Q: The target is the stress-response A/B barrel domain-containing protein from Talaromyces sect. Islandici.

Target sequence: MPIYHIVLFKLKEGAASEDKLKELATQAKGLIGTVPGLISLEANKPLASTAAAAQGYNAGLVAVLENEEALAGYTEKANNPTATKWREELVTESLVYDLVA

Starting minibinder: SRVAREVRRELERIVREYPPPEAAYEAHMVAFEALLDLKERGDARAAREVWRVIEEVAREHPEVLGSKNVMDSLRSALEMVIEAARAQ

Predicted complex (target, then binder):
Amino acid sequence: MPIYHIVLFKLKEGAASEDKLKELATQAKGLIGTVPGLISLEANKPLASTAAAAQGYNAGLVAVLENEEALAGYTEKANNPTATKWREELVTESLVYDLVA
Amino acid sequence: SRVAREVRRELERIVREYPPPEAAYEAHMVAFEALLDLKERGDARAAREVWRVIEEVAREHPEVLGSKNVMDSLRSALEMVIEAARAQ
């Protein structure tokens, strides 16, 4: 049963955060080609029309994984040193929520 | 350039030392990091040289860099360097 891995972030405000989010999203697209069981991955800013309801979360991703084993492998690769550095520099809060479909 | 030669050396090492699934991950990370470093410097010429190396390695080792998703990610990173160089 696929898992919808949802991560919401509160990023520091500013152009630097927007630039780094674009870099992260661009790198993440390549993970689909290298991570077993990763079906799809989207990362972006919230939809403008509903952003007021986002409680200050201003970036997020949804990854669809085939199963828990795929999620574990994805998590290991998503916690690479480059991504860790970006999270330390830009992220003030995060929320991880995994749905089973 | 020095960066392009370093990238080629690193990609060739990755091809030798890792099985293809791991090699693909490592190669993507090395190439992407190099392009981001060049983005910081606004060095579009060096970035285009790195891209040629990426293309050569993808032809020689499609199981490592031949994935559409990996190549699209790296092409987008190159475009980011070109845009950054124009703004400078």

A: Every structure and outcome here is computed, with effects judged by a prediction model's interface score and nothing measured in a lab.

Q: What do H28R and F32M do together in the binder's helix 2?

A: This mutant scores far below the starting design, which remains the incumbent. Binder His28 originally rests against target Gln27 and Gly30, and binder Phe32 against target Thr26 and Gln27. The mutant cannot be placed reliably, so its contacts are unknown.

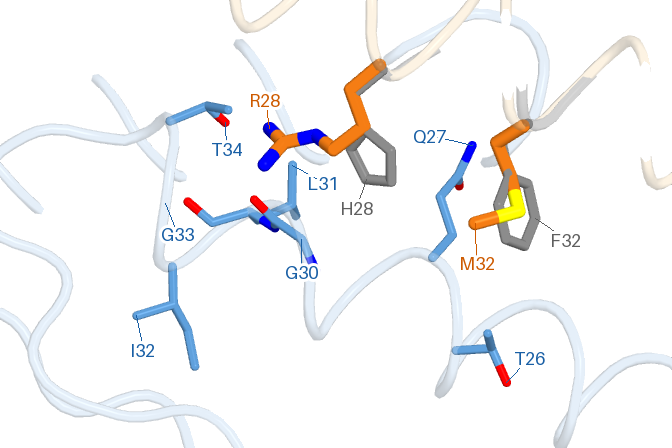
H28R and F32M overlaid on the earlier pose, with old side chains gray, new ones orange and target residues, including Thr26, Gln27 and Gly30, blue. Only one of the repeated predictions is pictured each time, with dashes for its possible hydrogen bonds; some don't hold up in repeat predictions, and the text doesn't count them.

Q: What about K39N, farther along that helix?

A: It is inferior by the score. Binder Lys39 forms salt bridges with target Asp19 and Glu23, whereas the shorter, neutral asparagine only grazes Glu23. This acidic patch probably favors a positive charge with a long reach.

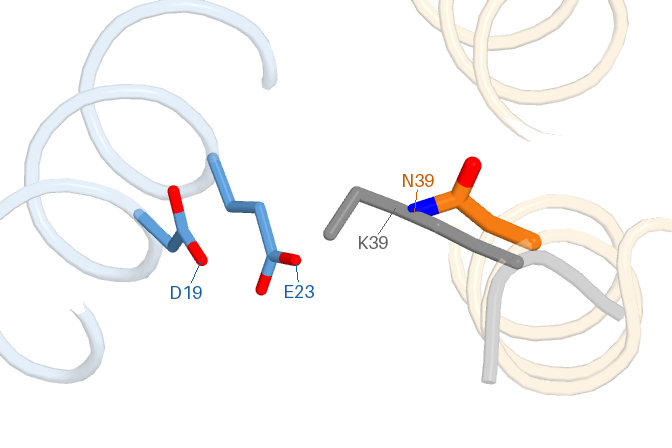
K39N beside target Asp19 and Glu23.

Q: How do Y25E and L36Y fare, both in helix 2?

A: They are predicted to destabilize the complex greatly. Binder Tyr25 lies against target Leu31 and Lys77, hydrogen bonding to the latter's backbone, while binder Leu36 meets target Glu23. No trustworthy arrangement emerges for the mutant, and either substitution could be responsible.

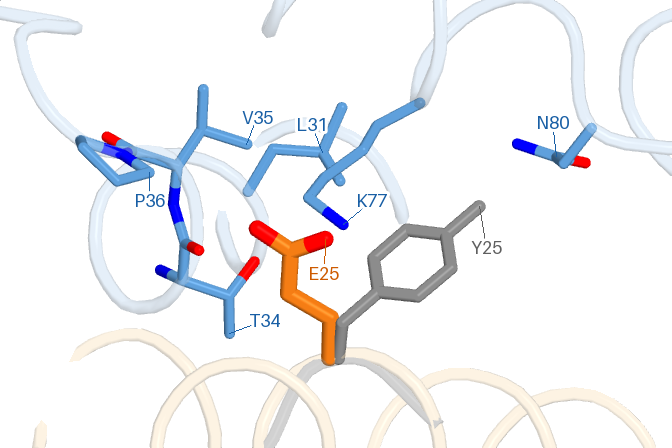
Y25E overlaid on the earlier pose, near target Leu31, Thr34 and Lys77.

Q: And F32Y alone?

A: It scores far below the incumbent. The ring still meets target Thr26 and Gln27, and the tyrosine adds a hydrogen bond to the backbone of target Glu23. However, binder Glu40 now sits near that same glutamate. Charge repulsion may contribute, though the contacts do not clearly explain so large a drop.

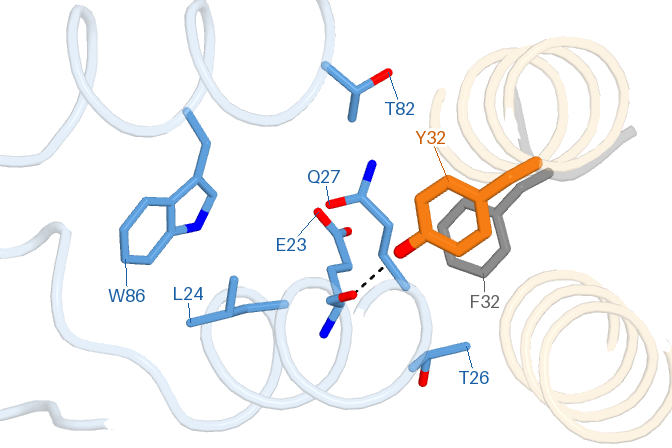
F32Y among target Glu23, Thr26 and Gln27.

Q: What happens with E22N, early in helix 2?

A: The score is essentially unchanged, and the substitution is not kept. Binder Glu22 has no consistent partner, and although asparagine hydrogen bonds to target Lys77, that brings no evident benefit.

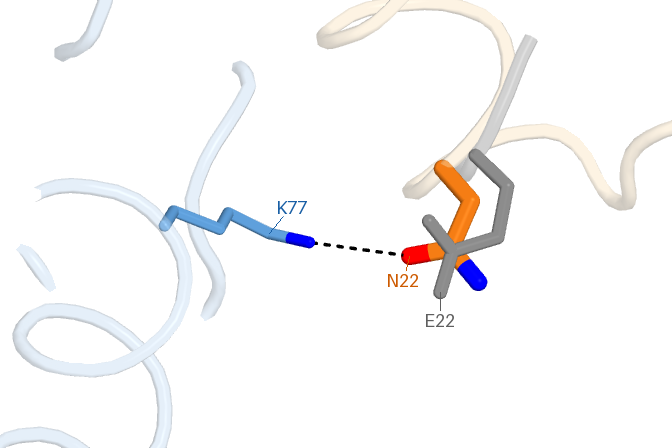
E22N beside target Lys77.

Q: How about Y25N with F32L?

A: That pair is far inferior by the score. Binder Asn25 contacts and hydrogen bonds to target Thr34 and Lys77, but lacks the tyrosine's contact with target Leu31. Binder Leu32 keeps target Gln27 and loses Thr26. Elsewhere, binder Lys39 and Met80 lose target Asp19 and Thr26 respectively, while binder Ser76 bonds to target Lys29. The new hydrogen bonds seem a poor exchange for aromatic packing.

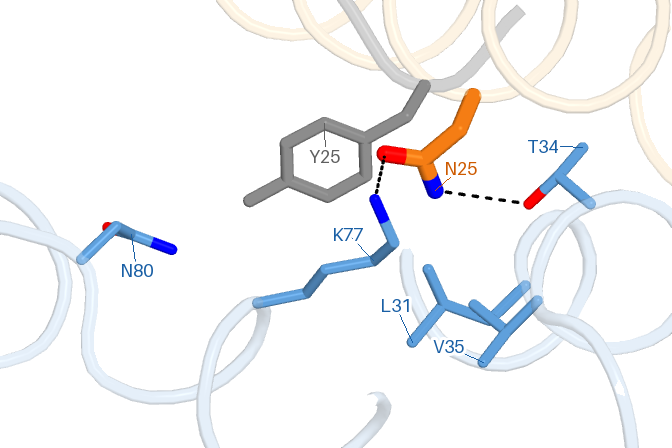
Y25N near target Leu31, Thr34 and Lys77.

Q: What does N69S do in helix 5?

A: It scores about level with the incumbent and is not carried forward. Binder Asn69 leans on target Ile32, whereas serine hydrogen bonds to the backbone of target Gly33. Binder Met29 also reaches target Asn80. The gains and losses appear to balance.

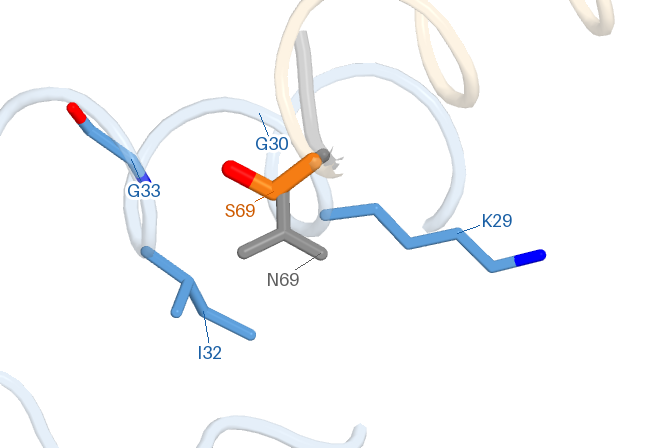
N69S near target Ile32 and Gly33.

Q: And if N69S comes with E33Y, in helix 2?

A: Again the score hardly moves, so the incumbent stays. Binder Glu33 hydrogen bonds to target Thr82; tyrosine instead packs there and bonds to target Gln27. Binder Ser69 now bonds to the backbone of target Ile32, and binder Ser76 to target Lys29, but the salt bridge to target Asp19 disappears.

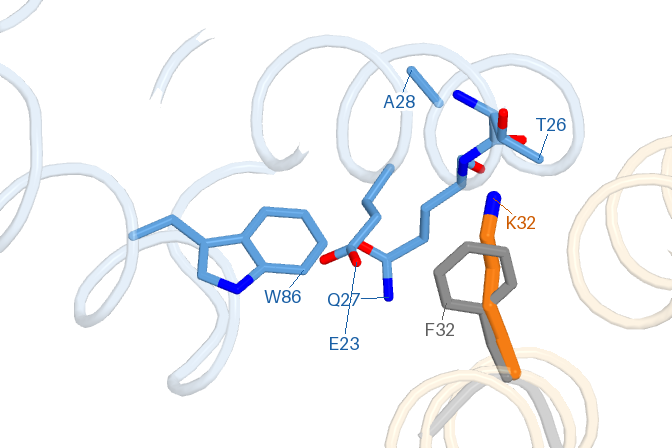
N69S with target Lys29, Ile32 and Gly33.

Q: What comes of F32K with K39V?

A: A large destabilization is predicted. The substitutions remove both the ring against target Thr26 and Gln27 and the charge paired with target Asp19 and Glu23. Both losses plausibly matter, but the mutant's placement is too uncertain to interpret.

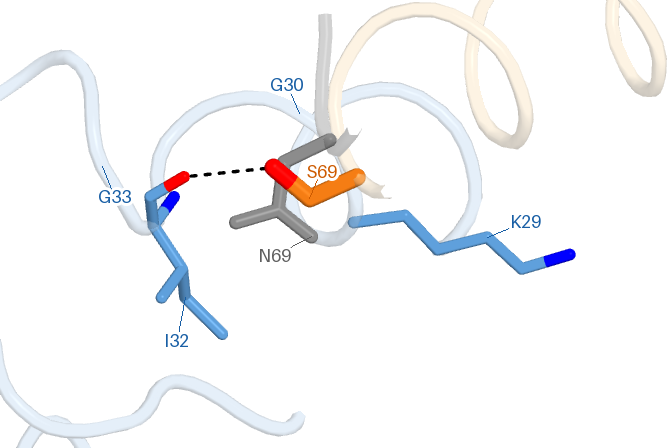
F32K overlaid on the earlier pose, near target Glu23, Thr26 and Gln27.

Q: How does F32Y do alongside L36F?

A: The mutant scores below the incumbent. Binder Tyr32 keeps the ring's contacts and bonds to the backbone of target Thr26, while binder Phe36 meets target Glu23 as leucine does. Binder His28 trades target Gln27 for Leu31, and binder Asn69 bonds to the backbone of target Lys29. As with F32Y alone, binder Glu40 approaches target Glu23, again suggesting repulsion.

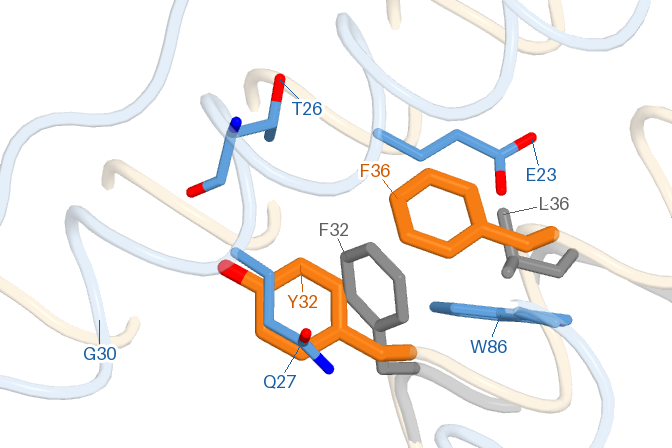
F32Y and L36F near target Glu23, Thr26 and Gln27.

Q: What about A24T in helix 2?

A: It roughly ties with the starting design, which is still the incumbent. Alanine and threonine both sit against target Thr34, so the extra bulk seems tolerated without adding anything.

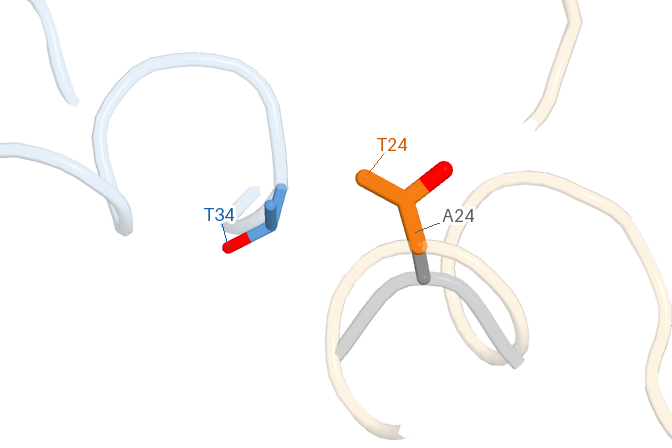
A24T beside target Thr34.

Q: What follows from H28Y with S67N, a loop substitution?

A: This mutant is superior by the score and becomes the incumbent. Binder Tyr28 keeps the histidine's contacts with target Gln27 and Gly30, reaches target Thr34 and hydrogen bonds to the Gln27 backbone. Binder Asn67 settles against target Gly33, which serine only brushes. Binder Met29 and Val70 also gain target Asn80 and Gly33 respectively. The larger side chains may fill the interface better, but neither can be credited alone.

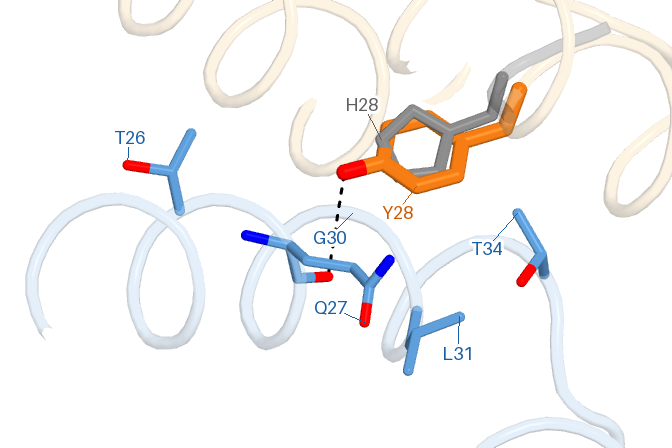
H28Y among target Gln27, Gly30 and Thr34.

Q: With those in place, what does N69Y do?

A: It is predicted to stabilize the complex and joins the incumbent. Here binder Asn69 contacts target Lys29 and Ile32, while tyrosine keeps only Ile32. Binder Tyr28 and Ser73, however, gain hydrogen bonds to the target backbone at Thr26 and Gly30 respectively. The benefit may therefore be indirect, with the ring helping both helices seat more snugly.

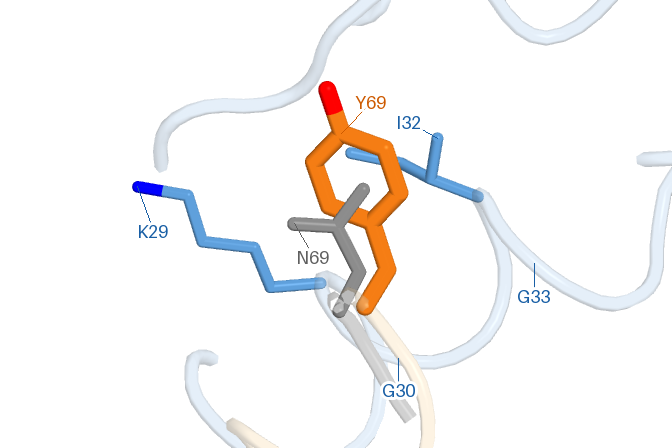
N69Y near target Lys29, Gly30 and Ile32.

Q: How do Y28T and L36K compare?

A: They score far below the incumbent. Threonine is probably too short to span target Gln27, Gly30, Leu31 and Thr34 as binder Tyr28 does. Binder Lys36 could in principle pair with the leucine's neighbor, target Glu23, but there is no dependable structure to show it.

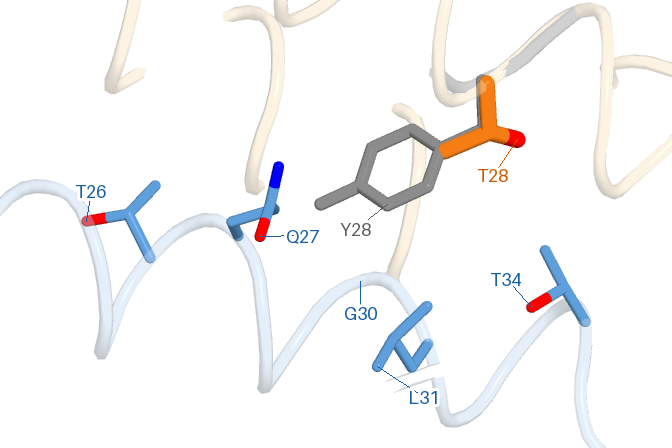
Y28T overlaid on the earlier pose, near target Gln27, Gly30, Leu31 and Thr34.

Q: And Y28K with M80Y, the latter in helix 5?

A: By the score, this mutant is far inferior. Binder Lys28 retains only target Gly30, without the tyrosine's backbone hydrogen bonds. Binder Met80 lies across target Lys22, Glu23 and Thr26, whereas its replacement merely skims Glu23. The binder shifts, gaining contacts at target Lys29, Ile32 and Pro36 while its own Met29, Phe32 and Leu36 each lose packing. The two substitutions' effects cannot be separated.

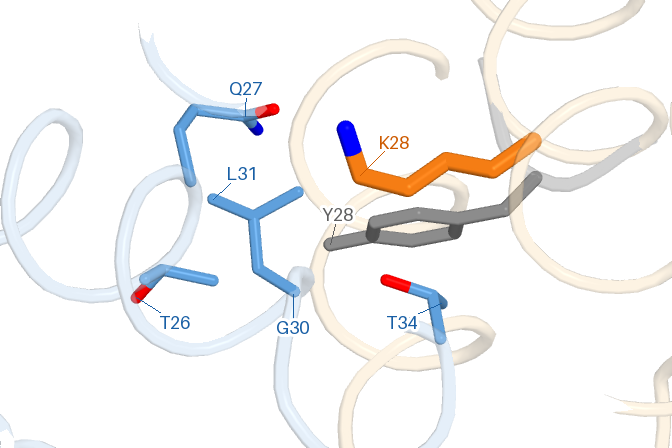
Y28K near target Thr26, Gln27 and Gly30.

Q: What about F32S with V70N, the latter in helix 5?

A: The pair is predicted to destabilize the complex, so the incumbent stands. Binder Ser32 offers a hydrogen bond to target Gln27 in place of the ring's packing. Binder Asn70 gives up the valine's contact with target Gly33 for glancing ones nearby. Binder Ala24 gains target Thr34, but the backbone hydrogen bonds that accompany N69Y vanish. Reduced nonpolar packing is a plausible cause.

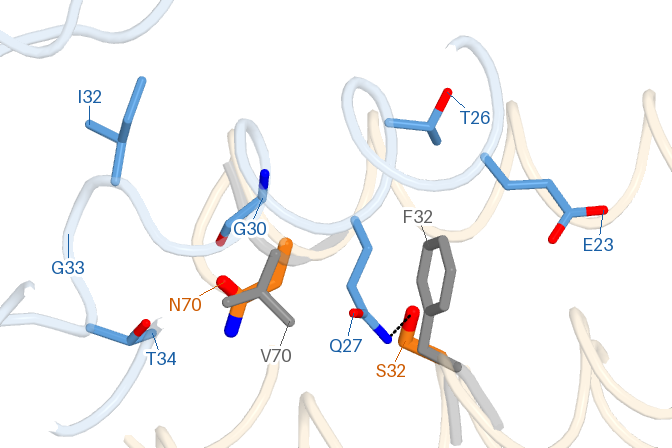
V70N and F32S with target Thr26, Gln27, Gly30 and Gly33.

Q: Which design is best overall?

A: The one carrying H28Y, S67N and N69Y. It scores far above the start, and its interface is predicted with confidence.

Final sequence: SRVAREVRRELERIVREYPPPEAAYEAYMVAFEALLDLKERGDARAAREVWRVIEEVAREHPEVLGNKYVMDSLRSALEMVIEAARAQ

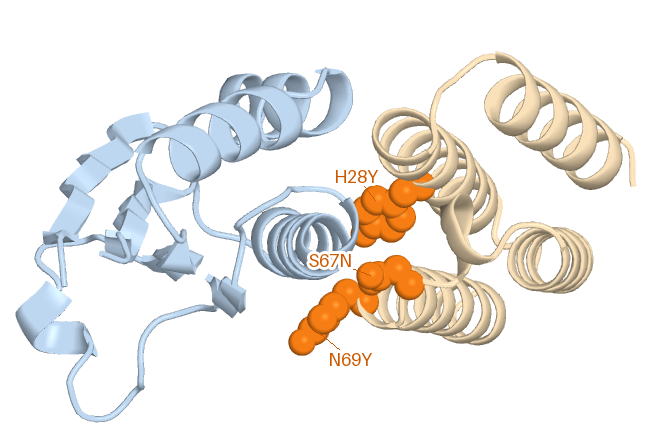
The final complex, with the target pale blue, the binder pale orange and the H28Y, S67N and N69Y side chains as orange spheres.

Q: What does this target want from a binder?

A: The predictions favor aromatic side chains along the binder's helix 2: Tyr25 against target Leu31, Thr34 and Lys77; Tyr28 spanning target Gln27 to Thr34 and bonding to the backbone; and Phe32 on target Thr26 and Gln27. They also favor a long, positive side chain, Lys39, facing target Asp19 and Glu23.

Around these, the preferred design places binder Asn67 and Val70 on target Gly33, binder Tyr69 on target Ile32, and binder Ser73 within hydrogen bonding reach of the target backbone. The binder's nonpolar Leu36 and Met80 pack around target Glu23.

The predictions argue against removing the binder's charge at position 39, bringing its Glu40 near target Glu23, or replacing its Phe32, even with tyrosine. Small or charged residues at binder positions 25 and 28 also look unfavorable, though that evidence comes only from paired substitutions. Binder positions 22, 24 and 33 appear more tolerant, and an added hydrogen bond does not by itself ensure a higher score.